Shaping a minibinder against a bacterial phosphohydrolase

The target, a bacterial phosphohydrolase: MEREKLFQELKKRVKEESIIKHMLAVEAIMRALAKKFNKDEGEQGVAGLLHDIDYDPTKDSPKLHSIVGAKILEKMGPDETIVQAIKSRNGAHGIPRRTLIKKALYAADPVSGLTTTGAIIKDKKFENVDKDFVLKRFQEKRFAKGVNRDQIDICKELELSLKEFVEIALSAMNEIHKELGL

The starting binder, 94 residues long: QPFEFEPVKRRMSLEDFETLVRLVAEELGEPEIADDGFEVVRIGFEDLDDDDDGELDEDSVNQLAYIIWFLLADLSDSDDVDSVFQSVLREVAQ

The predicted pose of the binder on its target:
């Protein structure tokens, strides 16, 4: 598959530009993690790209978020590994996160939010955001309040320090900064 | 344009939504999509039934109906999903 075909299917279902950009950021981080761990970049990338496909109907229904998306994806074409990684983001189903793709997706989602928030404060330019800035802001609970720091810390289960993980995220997002508008 | 159905102006129960899913799937000739719809209805009630009284208020009814439509329209191969969904929702919501 045919990432471009999946991206067109995504655009049929997600209309808000900021949400599309979020999914592109998570795709980039997931591909970088796959490359680092010698895993399938396409598979991990697609998990990141499609993880919020059900955002619009479920944004106010936290128990349904990722569940509705997983059902859509089961028909759409992505394989079970991708579907289960997306579904495992929602604890309501009790799917344990024992594989790299599940852990990576669980952590990549919130770290993209943290780094995006950092870029906004630095005049919407990733070139002004470094890992030390993000790491300092990680400790400040009021910075990016919607970002779950415990989720980001799952990167340690991938044997990545927080510093290493933030650096990977910033580098990946910077490579696509034009698509992100940053 | 996003699909817009006529807003429901009453409360609906879990049984009402399960009936909605069943009838839409049957009318489309696709009974197999009903099981996914039932699962989403049941989870959606856990999210949206603030009072735990077995019925959703009007705002929650319309939110869950939108979620169910979004799912079934995606799962169905039929071009008639929007009209069938609207017709069945109107009937169940009487």
């Amino acid at each position: 598959m045919e990432r471009e075909k999946l991206f067109q299917e995504l655009k049929k279902r997600v209309k808000e530009e900021s949400i599309i950009k979020h999914m592109l950021a998570v795709e980039a981080i997931m591909r970088a993690l796959a490359k680092k761990f010698n895993k399938d970049e396409g598979e991990q990338g697609v998990a990141g790209l499609l993880h919020d496909i059900d955002y619009d109907p479920t944004k106010d229904s936290p128990k349904l978020h990722s569940i509705v998306g997983a059902k859509i994806l089961e028909k759409m074409g992505p394989d079970e590994t991708i579907v289960q990684a997306i579904k495992s983001r929602n604890g309501a189903h009790g799917i344990p996160r024992r594989t790299l793709i599940k852990k990576a997706l669980y952590a990549a989602d919130p770290v993209s939010g943290l780094t995006t928030t950092g870029a906004i404060i630095k005049d919407k330019k990733f070139e002004n955001v470094d890992k030390d800035f993000v790491l300092k802001r990680f400790q400040e609970k009021r910075f990016a309040k919607g970002v779950n720091r415990d989720q980001i810390d799952i990167c340690k289960e991938l044997e990545l320090s927080l510093k290493e993980f933030v650096e990977i995220a910033l580098s990946a997002m910077n490579e696509i900064h034009k698509e992100l508008g940053l | 344009q996003p699909f817009e159905f006529e807003p429901v102006k009453r409360r609906m129960s879990l049984e009402d939504f399960e009936t909605l899913v069943r009838l839409v799937a049957e009318e489309l000739g696709e009974p197999e999509i009903a099981d996914d719809g039932f699962e989403v209805v049941r989870i959606g009630f856990e999210d949206l039934d603030d009072d735990d009284d077995g019925e959703l208020d009007e705002d929650s009814v319309n939110q869950l109906a939108y979620i169910i439509w979004f799912l079934l329209a995606d799962l169905s191969d039929s071009d008639d999903v929007d009209s069938v969904f609207q017709s069945v929702l109107r009937e169940v919501a009487q």

The site combines a hydrophobic patch (Pro57, Leu64, Val68, Ile72) with charged residues (Arg13, Asp56, Lys63, Lys71, Lys75), and includes a loop from Ser61 to Leu64. The binder covers it with its second and third helices. All structures and binding outcomes here come from computation, and none has been measured. Each step makes one or more swaps in the best binder design so far.

We begin with aspartate 77 to glycine, in a loop where the aspartate forms a salt bridge with target Lys75. The variant is predicted to bind on par with the start, which we keep. The bridge disappears, while binder Gln63 gains a hydrogen bond to the backbone of target Asp60. The bridge seems dispensable.

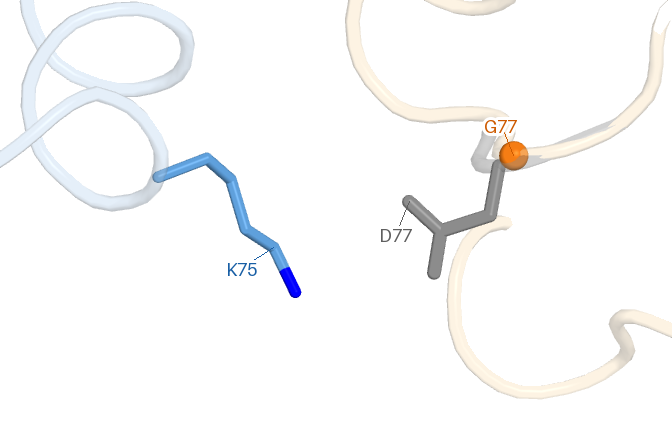
Aspartate 77 to glycine near target Lys75, with the old side chain gray, the new one orange and target residues blue. Here and below, any dashes link polar atoms that lie close in one sampled model; the text follows the consensus of the predictions, so the two can differ.

Next is isoleucine 67 to tryptophan, on the third helix against target Pro57 and Leu64. The prediction classes this swap as strongly affinity-reducing. No reliable bound arrangement emerges, plausibly because the large indole cannot fit where isoleucine sits.

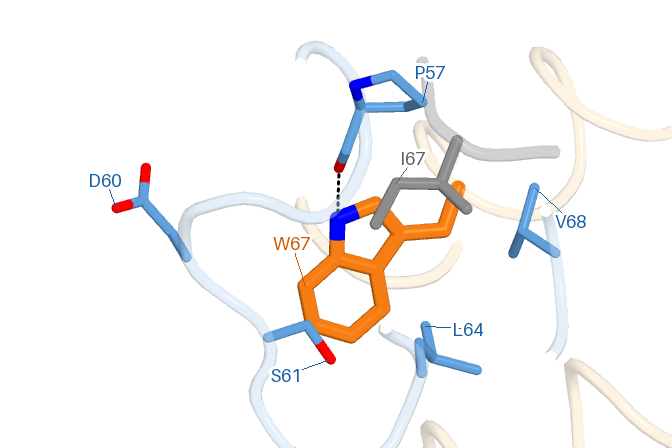
Isoleucine 67 to tryptophan among target Pro57, Leu64 and Val68.

Now combine glutamate 39 to glutamine, aspartate 47 to isoleucine and phenylalanine 70 to methionine. On the target, the glutamate pairs with Lys71, the aspartate hydrogen-bonds to the backbone of Lys63 and Leu64, and the ring touches Arg13, Pro57 and Ile72. The variant is expected to fall far short of the start. Its placement is uncertain, and any of the three losses could be responsible.

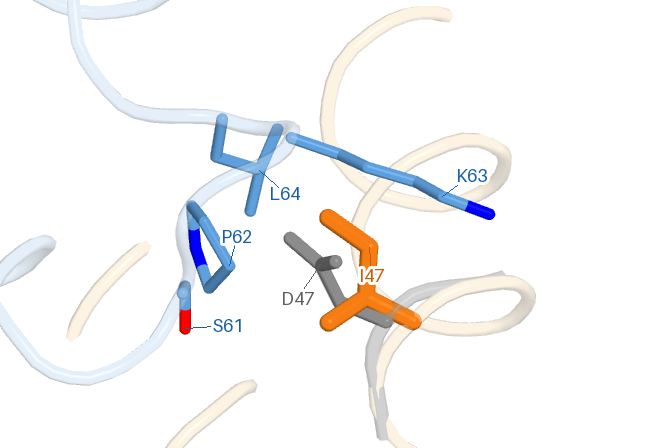
Aspartate 47 to isoleucine, overlaid on the earlier design's pose, beside target Ser61 to Leu64.

The next step takes tyrosine 66 to asparagine, phenylalanine 70 to leucine and leucine 71 to tyrosine. The original tyrosine hydrogen-bonds to target Asp56, both rings touch target Pro57, and the leucine lies against target Lys71. The predicted effect is severely detrimental. The complex is poorly defined, perhaps because Pro57 loses two aromatic partners at once.

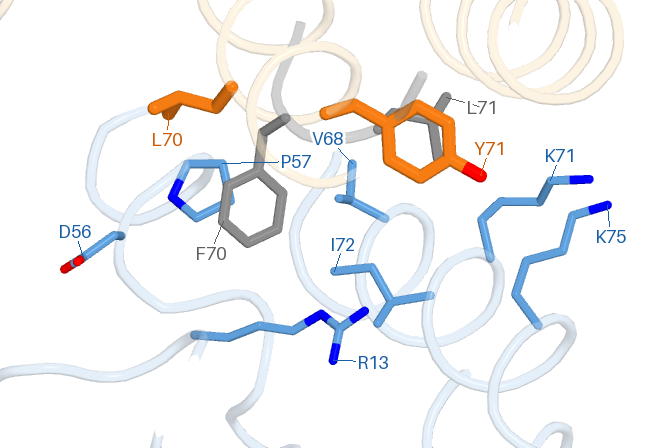
Phenylalanine 70 to leucine and leucine 71 to tyrosine near target Pro57, Lys71 and Ile72.

Consider aspartate 47 to glutamate, at the target loop, with leucine 75 to methionine and aspartate 77 to serine, where both old residues contact target Lys75. Predicted association matches the start, which stays. Glu47 retains the hydrogen bond to target Lys63, and Met75 still touches target Lys75. Losing the salt bridge again appears tolerable.

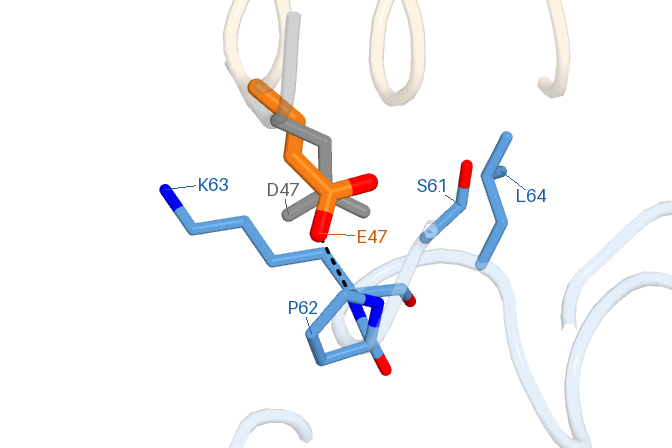
Aspartate 47 to glutamate beside target Ser61 to Leu64.

We then try aspartate 36 to proline, phenylalanine 70 to isoleucine and aspartate 77 to glutamine. The aspartates pair with target Lys71 and Lys75 respectively, and the ring covers the hydrophobic patch. This set is modelled as affinity-reducing, with no dependable docking geometry. Proline may disturb the helix, or the ring may be missed.

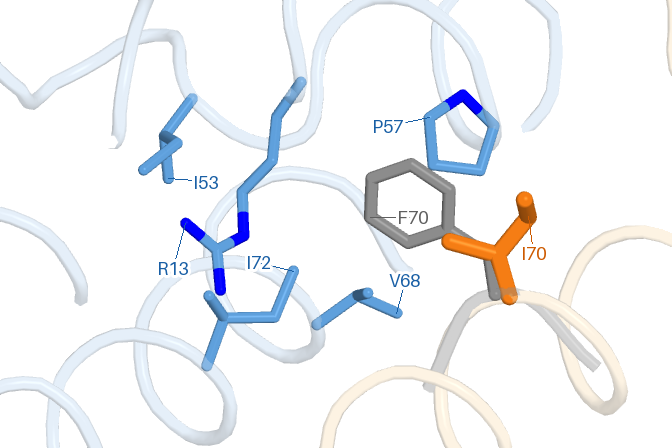
Phenylalanine 70 to isoleucine near target Arg13, Pro57 and Ile72.

Aspartate 36 to phenylalanine comes with glutamate 46 to aspartate, at positions bridging to target Lys71 and Lys63 respectively. The variant is expected to bind less well than the start. Its orientation is unresolved, but removing one charge and shortening the reach of another could weaken both pairings.

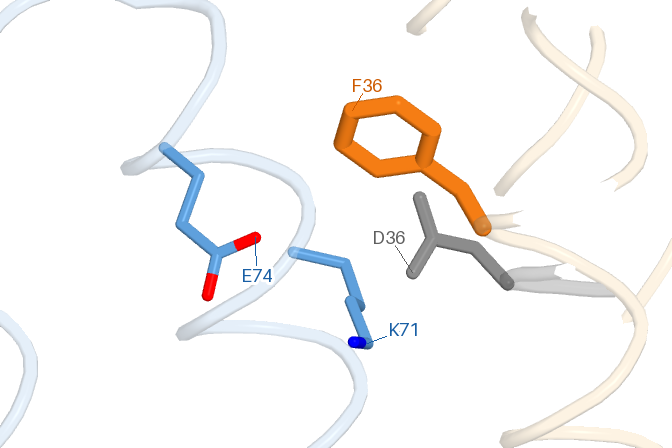
Aspartate 36 to phenylalanine near target Lys71 and Glu74.

Now take glutamate 39 to glutamine, valine 40 to serine and aspartate 47 to glutamate. The first position pairs with target Lys71, the valine nestles against target Leu64, Val68 and Lys71, and the third meets the loop. The computed effect is detrimental, with no trustworthy pose. Since Glu47 was tolerated earlier, suspicion falls on the lost charge or the polar serine facing hydrophobic neighbors.

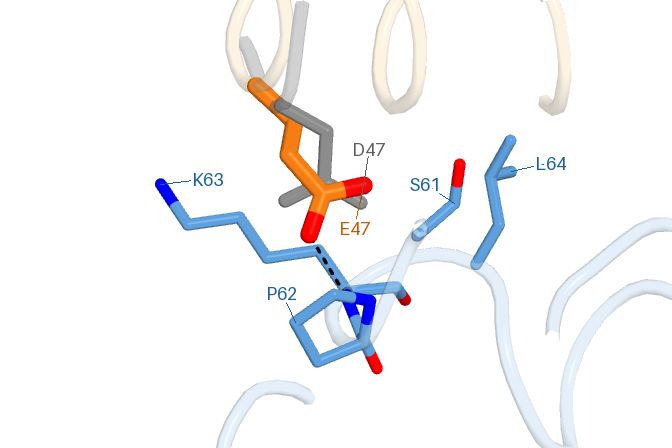
Aspartate 47 to glutamate near target Pro62, Lys63 and Leu64.

The following step pairs glutamine 1 to serine with leucine 48 to alanine. The glutamine has no lasting target contact, and the leucine only grazes target Ser61. Predicted association is favored over the start, so this becomes the best design so far. Neither new residue holds a contact, and binder Asp47 loses its hydrogen bond to target Leu64. The contacts do not explain the gain.

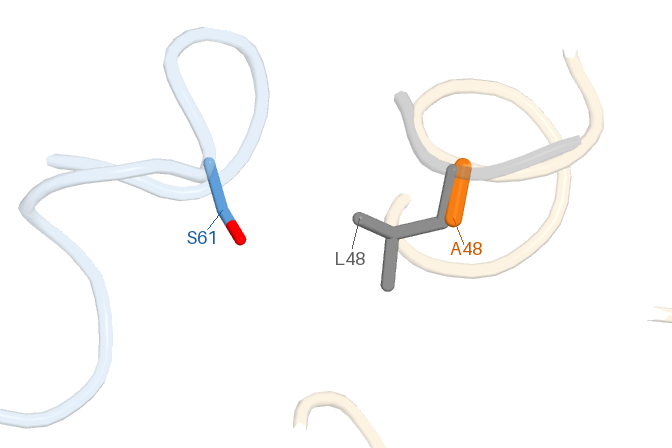
Leucine 48 to alanine near target Ser61.

Next come leucine 64 to histidine and phenylalanine 70 to leucine. Binder Leu64 brushes the target's own Leu64, while the ring rests on target Arg13, Pro57 and Ile72. The pair is predicted to reduce affinity sharply, and the binder finds no clear placement. A polar histidine beside the patch or a missing ring could each account for this.

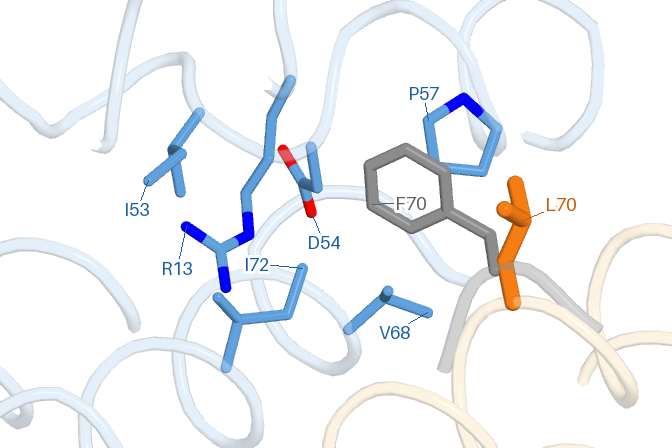
Phenylalanine 70 to leucine near target Pro57, Val68 and Ile72.

Consider aspartate 74 to asparagine alone. The aspartate forms a salt bridge with target Arg13, touches target Ile72 and makes a backbone hydrogen bond with target Lys75. The variant is expected to far surpass the best design so far, and replaces it. Asn74 hydrogen-bonds to Arg13 and still touches Ile72, while binder Phe70 gains contacts with target Asp54 and Val68. A neutral amide probably costs less to bury beside the patch than a carboxylate, letting the ring settle in.

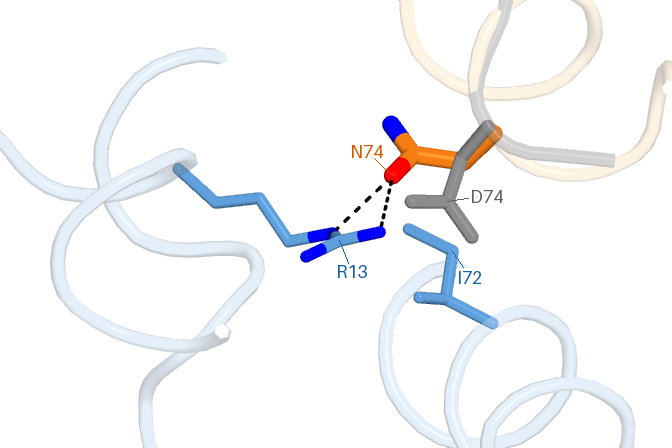
Aspartate 74 to asparagine beside target Arg13 and Ile72.

We now try aspartate 36 to glutamate, at the bridge to target Lys71, with leucine 64 to tryptophan, where the leucine skims target Leu64. The predicted effect is strongly detrimental. Yet Glu36 keeps the bridge and Trp64 presses against target Leu64. The contacts offer no explanation, and added contact evidently need not help.

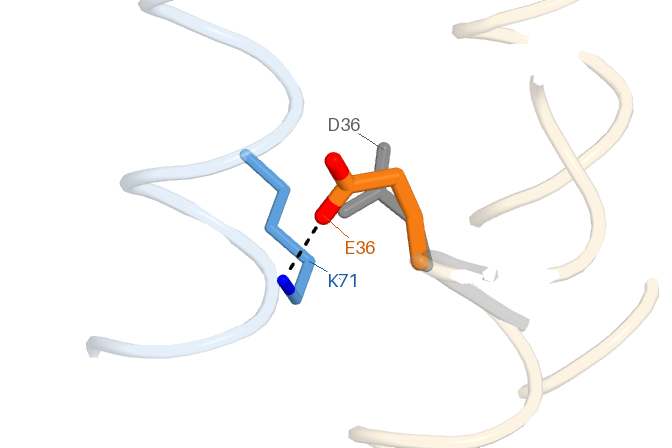
Aspartate 36 to glutamate beside target Lys71.

Glutamate 39 to tyrosine changes the other acid paired with target Lys71. Predicted association is heavily disfavored relative to the best design so far. The ring touches target Ile67 and Lys71, but the salt bridge is gone and binder Val40 loses contact with that lysine. This lone swap suggests that aromatic bulk cannot replace the charge pairing.

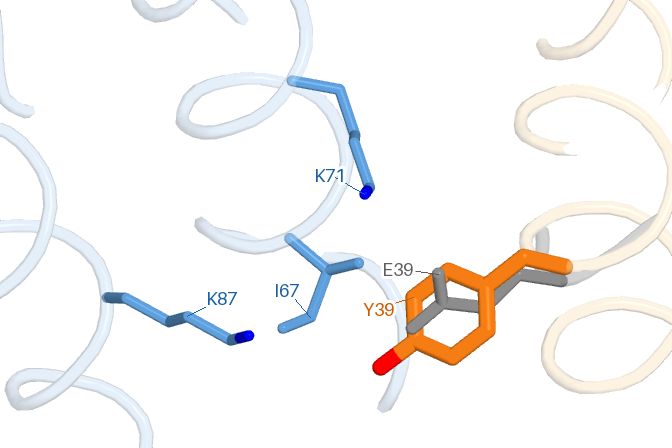
Glutamate 39 to tyrosine near target Ile67, Lys71 and Lys87.

Next are glutamate 46 to asparagine and aspartate 47 to valine, which respectively engage the charge and backbone of target Lys63. The pair is modelled as affinity-reducing. Asn46 makes no lasting contact, Val47 touches only Lys63, and binder Ile43 loses its contact with that lysine. Valine's side chain cannot accept a hydrogen bond, which likely helps loosen the hold on the loop.

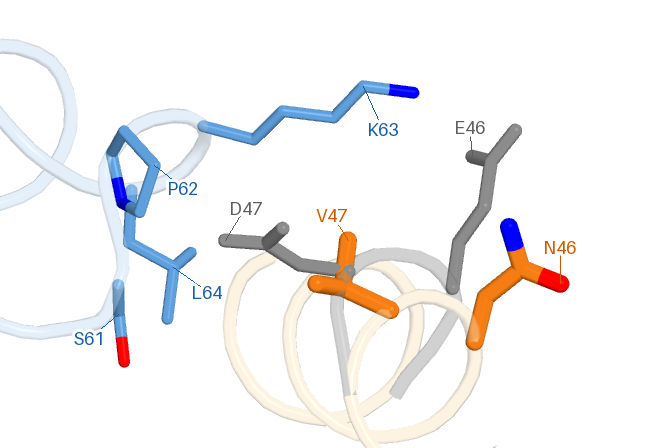
Glutamate 46 to asparagine and aspartate 47 to valine beside target Ser61 to Leu64.

Now combine phenylalanine 70 to leucine with asparagine 74 to leucine. Both old residues touch target Ile72, the ring spanning the patch and the amide bonding to target Arg13. The variant is expected to fall well short of the best design so far. No convincing complex forms, perhaps because leucine supplies neither the broad face nor the hydrogen bond.

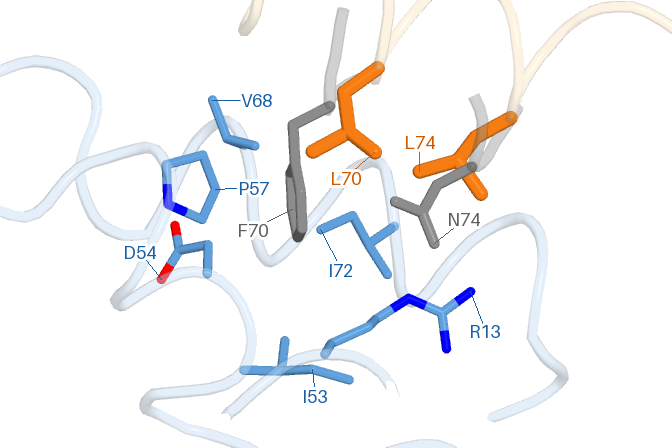
Leucine swaps at Phe70 and Asn74 near target Arg13, Pro57 and Ile72.

Another step joins aspartate 36 to glutamate, facing target Lys71, with phenylalanine 70 to leucine, over the patch. The computed effect is very detrimental, and the binding geometry is uncertain. Each swap has appeared in another poor variant, so we cannot separate their effects.

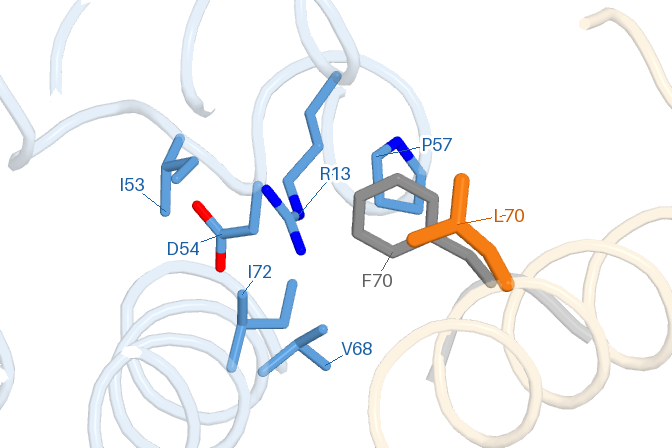
Phenylalanine 70 to leucine near target Asp54, Pro57 and Val68.

Take phenylalanine 45 to histidine, aspartate 47 to glutamate and aspartate 82 to proline. Only Asp47 has steady target contacts, along Ser61 to Lys63. Predicted association is favored, making this the best design so far. Glu47 preserves those contacts, while His45 and Pro82 make none. Binder Phe70 regains target Arg13, and binder Glu46 loses its bridge to target Lys63. No single swap can be credited.

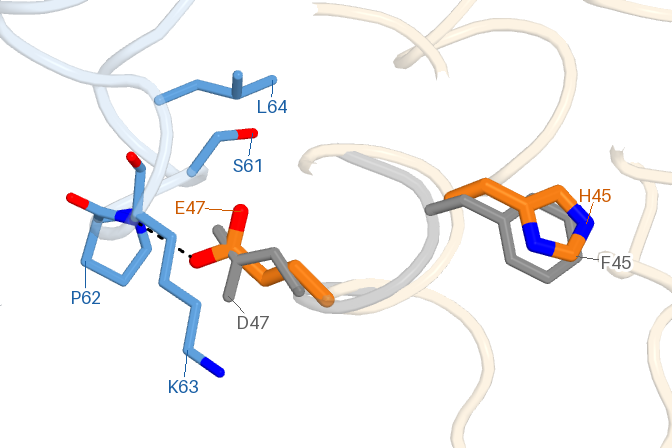
Aspartate 47 to glutamate and phenylalanine 45 to histidine, with target Ser61 to Leu64.

We turn to aspartate 36 to leucine, phenylalanine 70 to isoleucine and aspartate 77 to glutamate, at positions meeting target Lys71, the patch and target Lys75 respectively. The set is predicted to reduce affinity greatly. Both salt bridges vanish, and Ile70 reaches only target Pro57. Lost coverage of the patch is a likely contributor.

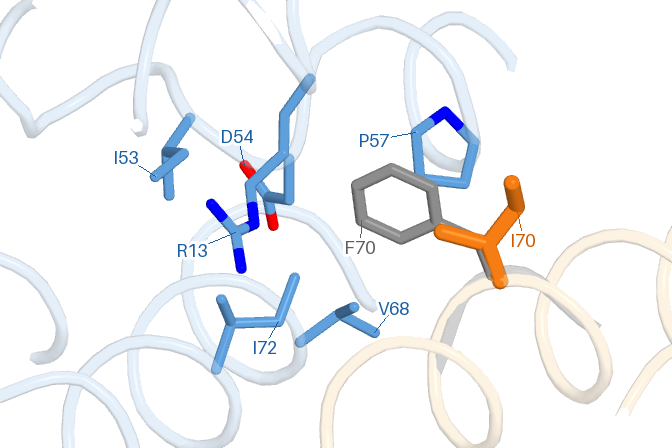
Phenylalanine 70 to isoleucine among target Arg13, Pro57, Val68 and Ile72.

The best design overall carries Ser1, His45, Glu47, Ala48, Asn74 and Pro82. It is predicted to bind far better than the start, through a confidently modelled interface.

Its sequence: SPFEFEPVKRRMSLEDFETLVRLVAEELGEPEIADDGFEVVRIGHEEADDDDDGELDEDSVNQLAYIIWFLLANLSDSDDVPSVFQSVLREVAQ

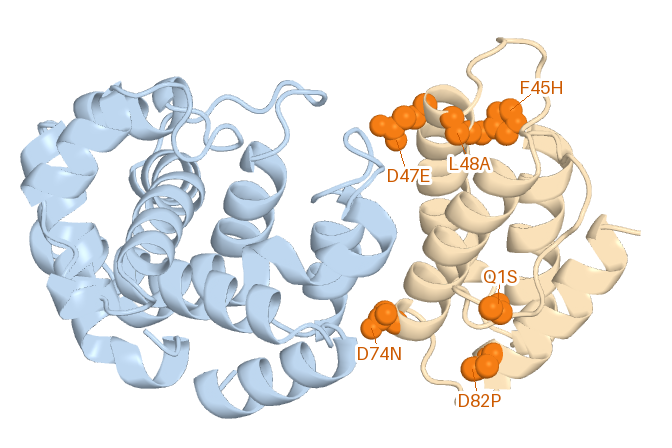
The final complex, target pale blue and binder pale orange, with side chains that differ from the start as orange spheres.

What does this target want? The predictions favor a hydrophobic core of binder Val40, Ile43, Ile67 and Phe70, with Tyr66 hydrogen-bonding to target Asp56. Every variant lacking Phe70 fares worse, although that position is never changed alone. The clearest predicted gain is a neutral hydrogen-bonding amide at binder position 74, facing target Arg13.

Around that core, the predictions favor binder Asp36 and Glu39 beside target Lys71, and either acid at binder position 47 to meet the loop backbone. The salt bridges from binder positions 46 and 77 look less important. They argue against tryptophan at binder position 67, tyrosine at 39 and, less certainly, histidine or tryptophan at 64.